# Fitting a nanobody to a helical face of a DUF1844 protein

A helical surface that mixes greasy and polar side chains poses a chemical problem: a binder must cover the hydrocarbon without leaving polar groups buried and unpartnered. Here that surface belongs to a DUF1844 domain-containing protein from Mesorhizobium, and the binder is a 125-residue nanobody.

Target sequence: MSDAIDAIDNITMVQHLFFAALMALADIDDMQERSALEAVLSEGLAKLNAGIGTLEGIRANGEQPDHN

Starting nanobody: QVQLVESGGGSVQAGGSLRLSCAASGNNYKPYIMGWFRQGPGKEREGVASILIPDGNTYYTDSVKGRFTISQDNAKNTIYLQMNSLKPEDTAMYFCAGLFGDISAGRYGRFSLYWGRGTQVTVSS

Folding the sequences together gives this model.
């Protein structure tokens, strides 16, 4: 198992937790505050998605099969 | 934009099963993560299950692990929640939600949050 697999697993859990946190914002009455927090969490998820893409690339390079 | 439509809610006896569906429609968007949330009488909204798309990695709140299963059918842009061994405590309005990105914006594009209107699940003892 590579360090990239462990990182992907951790980031995957954070993606679910951030999504759950977005839903908790429904309890915030102030619409401007709710929208600002939603934007921050959504941006965080976008960065996590990009990070997984990078880690998948590192894992594939480090785990390249011998020749085909 | 994106429209989420839930179906499959209804009334069942404790121990019964229901399957919820959430169909996503809209042009030029694709889902990144979708899930189910619920709000029971006098309770705050809570997460139930979520799934990364198309990867298929899932997450469940502790109270439904082993009883509920989230799944995807990407050809139909639909997720499902199979609910088995239902308990009266599962009675709630169930909402589908998801983050969708613009297909044209690339991997660093912004995501937008969409909600369904909800479908009622009632479990009687």
């Amino acid at each position: 198992m590579s360090d990239a697999i462990d990182a992907i697993d951790n980031i995957t859990m954070v993606q679910h937790l951030f999504f759950a946190a977005l839903m908790a914002l429904a309890d915030i009455d102030d619409m401007q505050e709710r929208s600002a927090l939603e934007a921050v969490l959504s941006e965080g998820l976008a960065k996590l998605n990009a990070g997984i893409g990078t880690l998948e690339g590192i894992r594939a390079n480090g785990e390249q099969p011998d020749h085909n | 934009q994106v429209q989420l439509v839930e179906s499959g809610g209804g009334s069942v006896q404790a121990g019964g099963s229901l399957r919820l569906s959430c169909a996503a429609s809209g042009n030029n968007y694709k889902p990144y993560i979708m899930g189910w949330f619920r709000q029971g009488p006098g309770k705050e909204r809570e997460g139930v299950a979520s799934i990364l798309i198309p990867d298929g990695n899932t997450y469940y709140t502790d109270s439904v692990k082993g009883r509920f299963t989230i799944s995807q059918d990407n050809a139909k842009n639909t997720i499902y929640l199979q609910m088995n061994s239902l308990k009266p405590e599962d009675t709630a309005m169930y909402f589908c939600a998801g983050l969708f990105g613009d297909i044209s914006a690339g991997r660093y594009g912004r995501f937008s949050l969409y909600w369904g209107r909800g479908t009622q699940v009632t479990v009687s003892s």

The site includes the target's hydrophobic Phe19, Leu22, Met23 and Leu45, along with its polar Gln15, His16 and Asn49. The nanobody meets it with its three binding loops, CDR1 to CDR3, and part of its framework. All structures and binding outcomes here are computed estimates, and none has been measured.

Each design is compared with the parent, the best design so far. Swaps are always in the nanobody, and target residues are identified as such.

## CDR2 and neighbouring loop contacts

Which direction does affinity move with Asn57Met, Ala97Gly, Gly98Ala and Leu113Trp?

Prediction: Downward. In the parent, Asn57 hydrogen-bonds to target His16, Ala97 rests on target Met23, Gly98 grazes target Phe19, and Leu113 lies against target Glu38. Methionine is a poor hydrogen-bond partner and glycine lacks alanine's methyl group, but the design has no reliable pose, and no single swap can be blamed. The starting nanobody remains the parent.

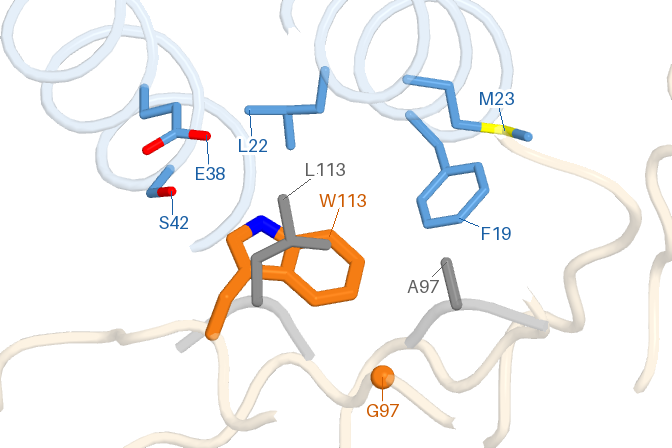
Leu113Trp and Ala97Gly near target Phe19, Met23 and Glu38, with old side chains gray, new ones orange and target residues blue. Here and below, any dashes link polar atoms that lie close in one sampled model; the description keeps to bonds found in a majority of the models.

Is Tyr59Asp a gain-of-affinity swap?

Prediction: No, it reduces affinity. The CDR2 tyrosine lies against target Met13 and His16. Where the aspartate would sit is uncertain, but a short, charged side chain probably cannot replace the broad packing surface of a ring.

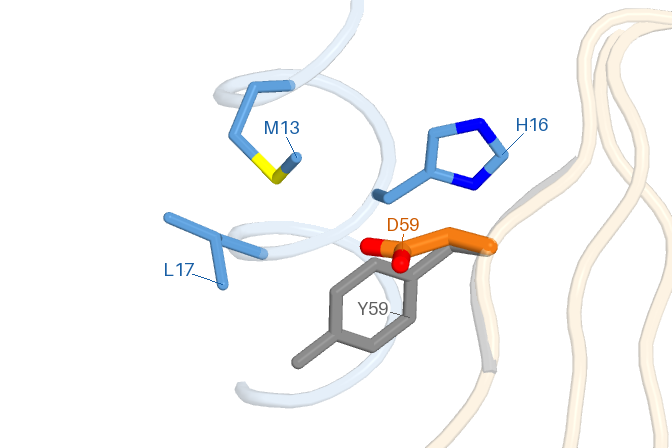
Tyr59Asp overlaid on the parent's pose, beside target Met13 and His16.

Are Tyr32Glu and Leu52Ser together a help, a hindrance or neither?

Prediction: A hindrance. Tyr32 in CDR1 hydrogen-bonds to target Gln15 and the backbone of target Leu45, and also touches target Asn49. Leu52 covers target Thr12 and Gln15. Both swaps give up nonpolar surface, a plausible cost, though the new contacts cannot be assigned with confidence.

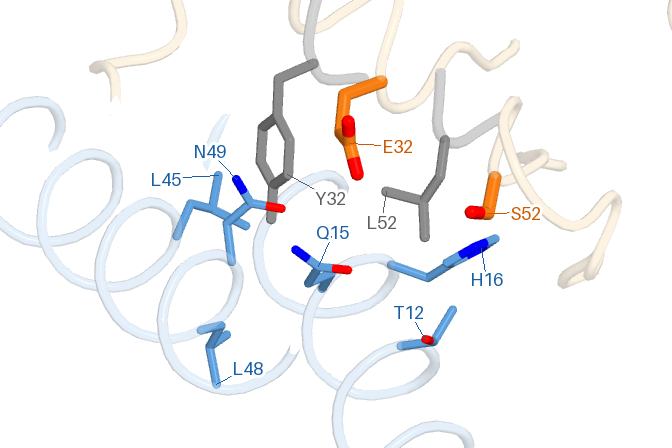
Tyr32Glu and Leu52Ser with target Thr12, Gln15, Leu45 and Asn49.

## The surface facing target Phe19

Is binding increased, decreased or unchanged by Gly35Thr with Ser50Tyr?

Prediction: Decreased. Ser50 hydrogen-bonds to target His16 and sits against target Phe19, which Gly35 only brushes. The design yields no dependable pose. Both replacements are larger, so crowding is possible, as is loss of the serine's hydrogen bond.

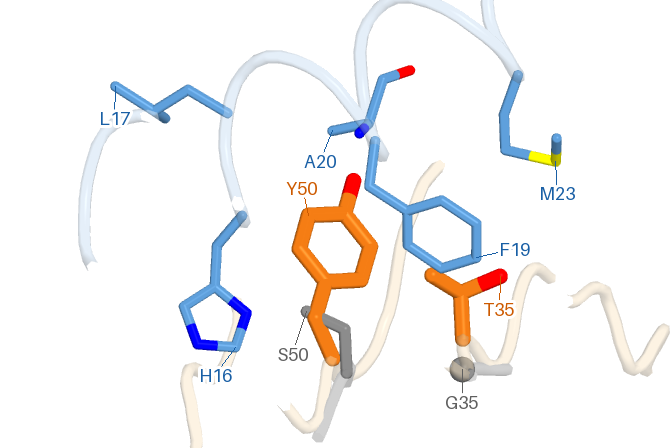
Ser50Tyr and Gly35Thr placed on the parent's pose, near target His16, Phe19 and Ala20.

Which way does affinity go with Gly35Ala, Ala97Leu, Leu99Met and Phe111Tyr?

Prediction: Downward. Gly35, Ala97 and Leu99 face the target's hydrophobic patch around Phe19 and Met23, while Phe111 covers target Leu45, Ala46 and Asn49. The replacements are largely hydrophobic too, which suggests that shape matters as well as greasiness, but their placement is unresolved.

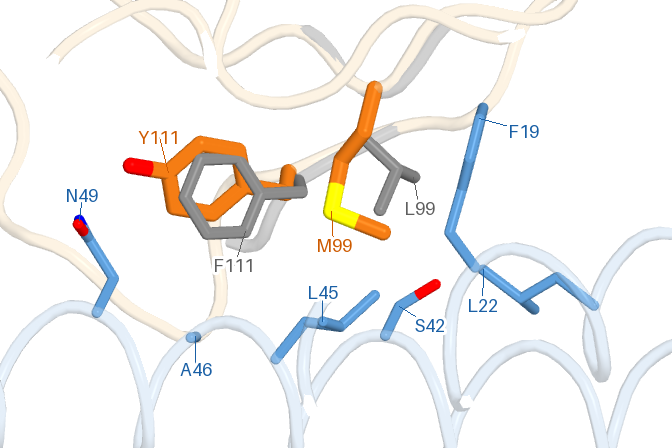
Phe111Tyr and Leu99Met superimposed on the parent's pose, with target Phe19, Leu22, Leu45 and Asn49.

Does pairing Ile33Leu with Gly98Glu bring a gain in affinity?

Prediction: No, affinity is about the same. Ile33 contacts target His16 and Phe19, and Gly98 lies at the fringe of that phenylalanine. Leucine is a conservative replacement, whereas glutamate adds size and charge. With no trustworthy pose, the contacts do not explain this tolerance. Neither swap is kept.

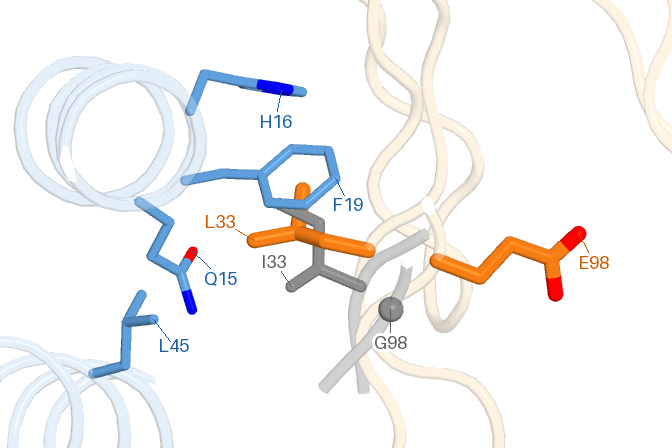
Ile33Leu and Gly98Glu near target Gln15, His16, Phe19 and Leu45.

What is the verdict on Ile33Lys: help, hindrance or neither?

Prediction: A hindrance. Isoleucine offers compact hydrocarbon to target His16 and Phe19. Lysine cannot be placed confidently, but its long chain and charged tip may suit this partly hydrophobic spot poorly.

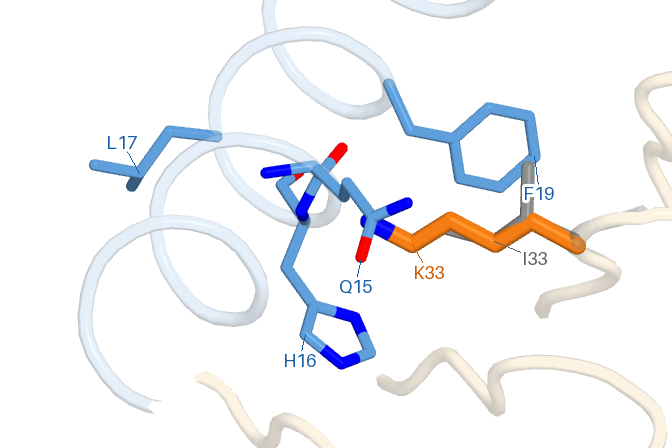
Ile33Lys laid over the parent's pose, beside target His16 and Phe19.

Does Leu99Ile leave binding increased, decreased or unchanged?

Prediction: Increased. Like the leucine, this CDR3 isoleucine meets target Phe19, Leu22 and Leu45. Nearby contacts shift: Ala97 gains target Phe19, Ile33 trades target His16 for Gln15, and Tyr32 stops packing against that glutamine while keeping its hydrogen bond. Asp55 also comes near the like charge of target Glu56. Branching closer to the backbone may let the loop settle better on the same patch. This design becomes the parent.

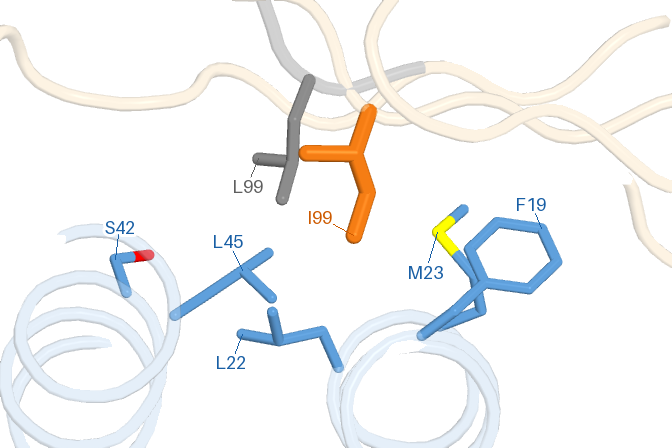
Leu99Ile among target Phe19, Leu22, Met23 and Leu45.

## Around target Met23, Ser42 and Asn49

Where does affinity move with Tyr32Asp and Leu113Ala?

Prediction: Upward. Asp32 gives up the tyrosine's bond to target Gln15 and its packing against target Leu45 and Asn49, and instead hydrogen-bonds to that asparagine. Leu113, which in this parent touches target Leu22 and Met23, shrinks to an alanine that retains only the methionine contact.

Elsewhere, Phe111 gains packing and a backbone hydrogen bond with target Ser42, Ile99 exchanges target Leu45 for Met23, and Leu52 leaves target Thr12. Smaller side chains may permit a better seating, though neither swap can be credited alone. Both are carried forward.

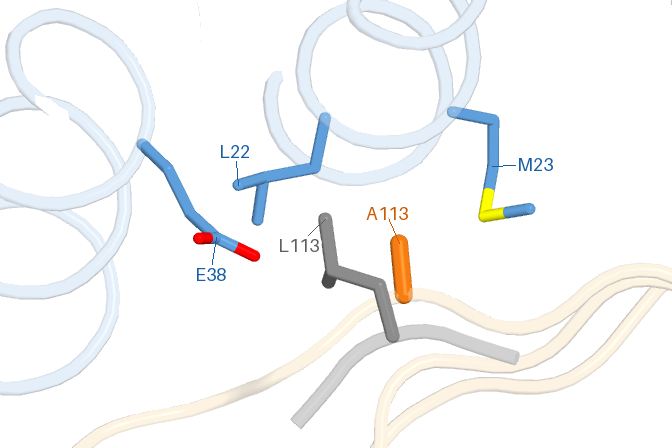
Leu113Ala beside target Leu22, Met23 and Glu38.

Is Ser50Pro with Ala97Lys a gain-of-affinity combination?

Prediction: No, it greatly reduces affinity. Proline lacks the hydroxyl that Ser50 offers target His16, and it constrains the backbone. Lysine brings bulk and charge where Ala97 nestles against target Phe19 and Met23. Either could be responsible, and no convincing pose emerges.

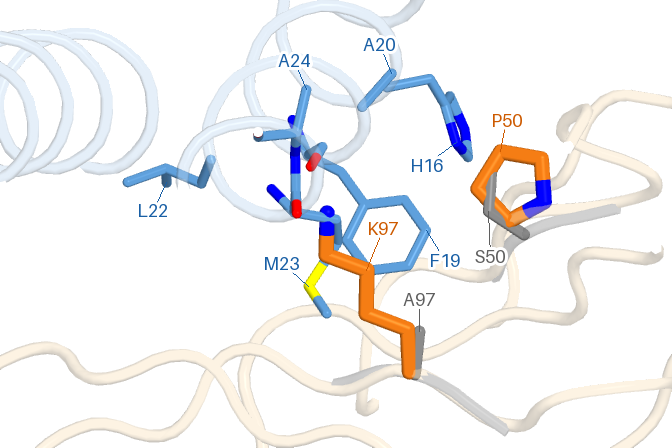
Ala97Lys and Ser50Pro overlaid on the parent's pose, near target His16, Phe19 and Met23.

Do Asp55His and Phe111Trp help binding, hinder it or do neither?

Prediction: They hinder it severely. His55 replaces a like-charge encounter with a hydrogen bond to target Glu56, and Leu52 regains target Thr12. Trp111, however, keeps only target Ala46, losing the packing against target Ser42 and Leu45 and the backbone bond to that serine. The contacts point to the larger ring as the likelier cause, although the swaps are not tested separately.

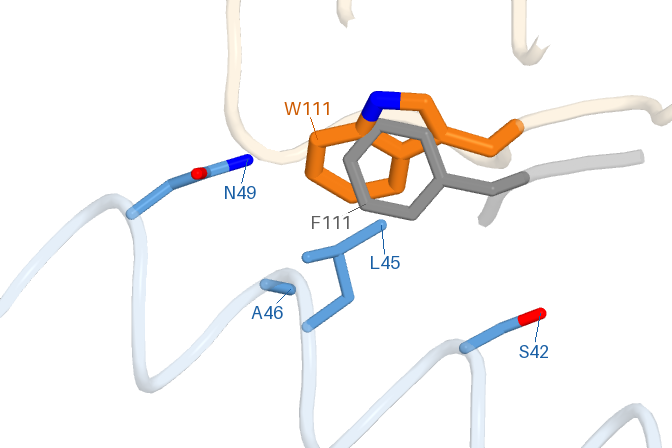
Phe111Trp with target Ser42, Leu45, Ala46 and Asn49.

## CDR1 and the CDR2 rim

Is binding increased, decreased or unchanged with Ile33Ala, Pro54Arg, Asp55Asn and Asn57Arg?

Prediction: Increased. Arg57 loses the asparagine's hydrogen bond to target His16, stays against target Thr12 and forms a salt bridge with target Glu56, despite lying near target Arg59. Asn55 removes a negative charge beside the same glutamate, while Arg54 only just reaches target Asn49.

Ala33 keeps target Phe19 but releases target Gln15 and Leu45. Framework Phe37 picks up target Ala20, and Ile99 loses target Met23. Better charge matching is a reasonable explanation, though the gain belongs to the whole set. All four swaps enter the parent.

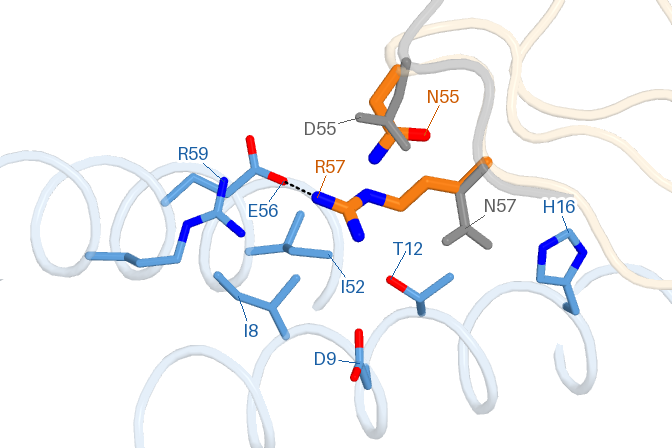
Asn57Arg and Asp55Asn near target Thr12, His16, Glu56 and Arg59.

Which direction does affinity take with Ala33Thr, Leu52Arg, Tyr59Asn and Tyr114Pro?

Prediction: Sharply downward. In the parent, Leu52 and Tyr59 between them cover target Met13, Gln15 and His16, Ala33 meets target Phe19, and Tyr114 skims target Met23. More polar side chains may spoil the packing, and proline may distort CDR3, but the modelled complex is too uncertain to tell.

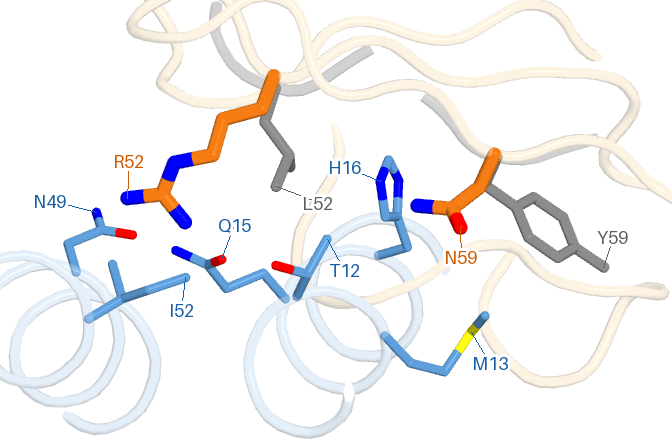
Leu52Arg and Tyr59Asn placed on the parent's pose, with target Met13, Gln15 and His16.

Is Gly35Arg a swap that gains affinity?

Prediction: No, affinity falls steeply. Gly35 makes only glancing contact with target Phe19, but that need not mean there is spare room. Arginine has no well-defined placement and is probably too large for this position.

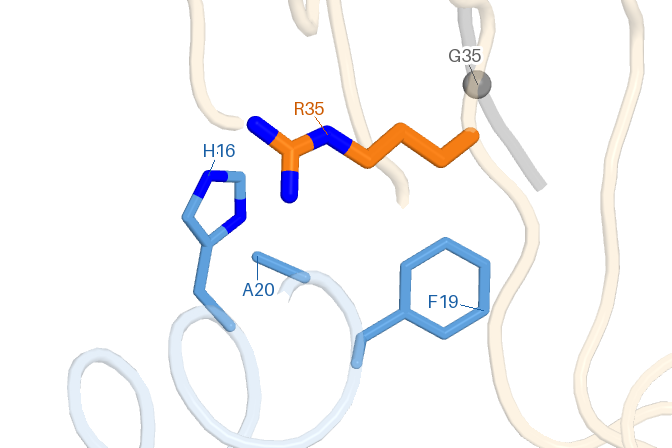
Gly35Arg near target His16, Phe19 and Ala20.

Is Asp32Val a help, a hindrance or neither?

Prediction: A major hindrance. The aspartate hydrogen-bonds to target Asn49, which a valine side chain cannot do. Although the new contacts are unknown, this lone swap suggests that the position benefits from a polar partner for the target.

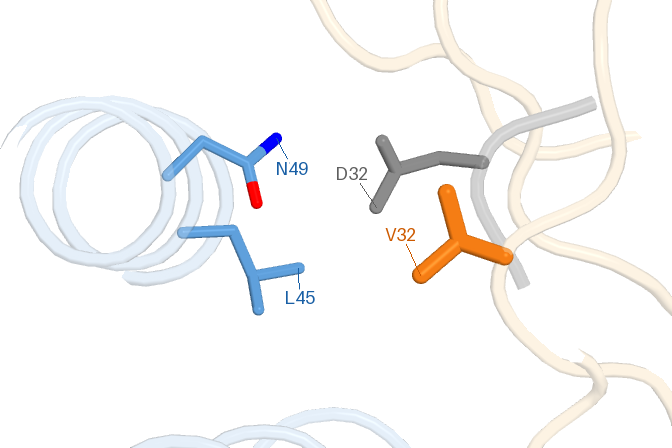
Asp32Val beside target Leu45 and Asn49.

How should binding with Ala33Val and Met34Leu be classed: increased, decreased or unchanged?

Prediction: Decreased. Val33 still rests on target Phe19, and Leu34, like the methionine, hardly reaches it. Ile99 regains target Met23 while Phe37 loses target Ala20. That hints at a small change in seating, but the contacts do not clearly explain the decline.

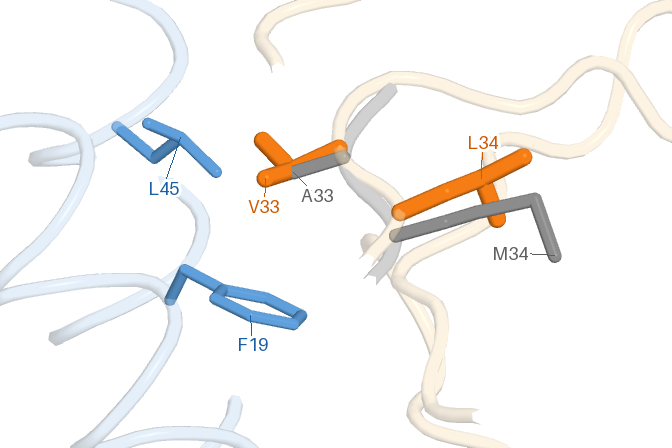
Ala33Val and Met34Leu with target Phe19 and Leu45.

Which way does affinity move with Gly35Thr alone?

Prediction: Far downward. Earlier paired with Ser50Tyr, this swap is costly by itself in the present parent and leaves no credible pose. Every design replacing Gly35, whether with alanine, threonine or arginine, fares worse, consistent with little space beside target Phe19.

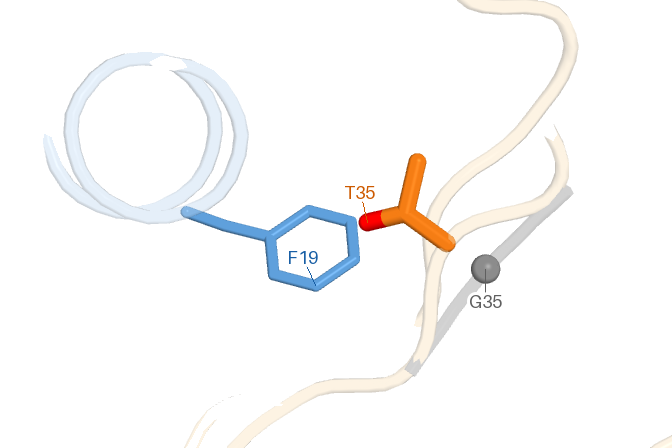
Gly35Thr superimposed on the parent's pose, next to target Phe19.

## The base of CDR3

Does Tyr114Trp bring a gain in affinity?

Prediction: No, affinity is essentially unchanged. Either ring makes only marginal contact with target Met23, so the extra aromatic surface apparently finds nothing to cover. The parent keeps its tyrosine.

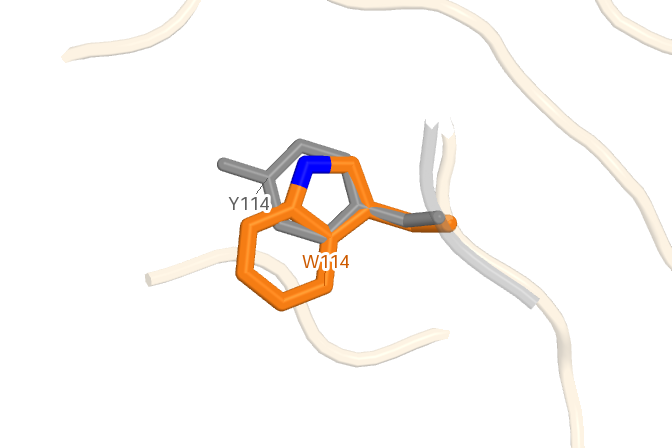
Tyr114Trp, with no target residue close enough to be drawn.

What is the verdict on Gly98Arg: help, hindrance or neither?

Prediction: A large hindrance. Gly98 lightly touches target Phe19 and Met23, and the arginine cannot be located reliably. Size alone is a doubtful explanation, since glutamate is tolerated here alongside Ile33Leu in the starting nanobody. Arginine's greater length, its positive charge or the changed parent may matter.

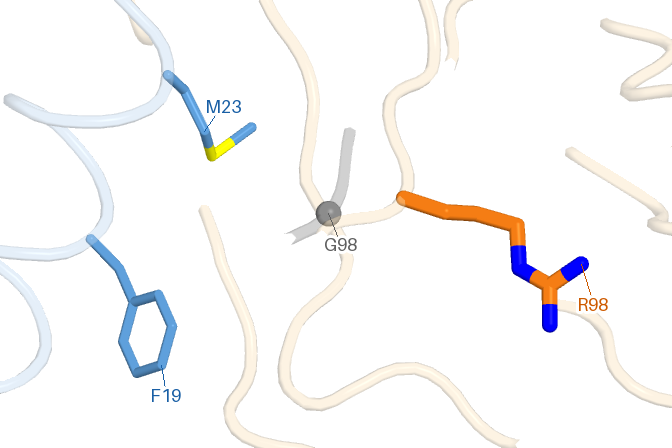
Gly98Arg beside target Phe19 and Met23.

## The whole interface

The best design carries Tyr32Asp, Ile33Ala, Pro54Arg, Asp55Asn, Asn57Arg, Leu99Ile and Leu113Ala. It is predicted to bind far better than the starting nanobody, and its interface is modelled with moderate confidence.

Final nanobody: QVQLVESGGGSVQAGGSLRLSCAASGNNYKPDAMGWFRQGPGKEREGVASILIRNGRTYYTDSVKGRFTISQDNAKNTIYLQMNSLKPEDTAMYFCAGIFGDISAGRYGRFSAYWGRGTQVTVSS

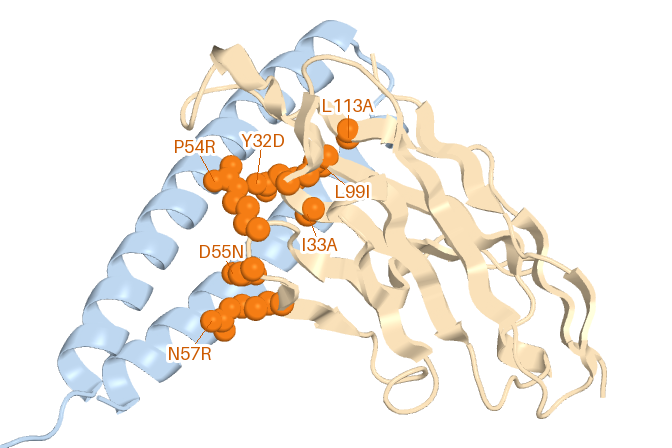
The final complex, with the target pale blue, the nanobody pale orange and side chains that differ from the start as orange spheres.

The predictions favor compact hydrophobic packing over target Phe19, Leu22 and Met23. Ile99, the only swap that improves predicted binding when tested alone, supplies it together with small alanines at 33, 97 and 113 and the framework rings Phe37 and Trp115. Phe111 extends the cover to target Leu45 and Ala46, with its backbone bonded to target Ser42.

Around that core, they favor matched polar partners: Asp32 for target Asn49, Ser50 for target His16, and a positive Arg57 with a neutral residue at 55 near target Glu56. Leu52 and Tyr59 provide nonpolar and aromatic surface against the target histidine. Several of these preferences rest on grouped swaps and are less certain for it.

The predictions argue against replacing Gly35, putting lysine at 33 or arginine at 98, and trading Asp32 for valine or Tyr59 for aspartate. More tentatively, they disfavor extra bulk at 50, 97 and 111. Overall, they favor a snug nonpolar center, with charges placed at the rim where the target offers a partner.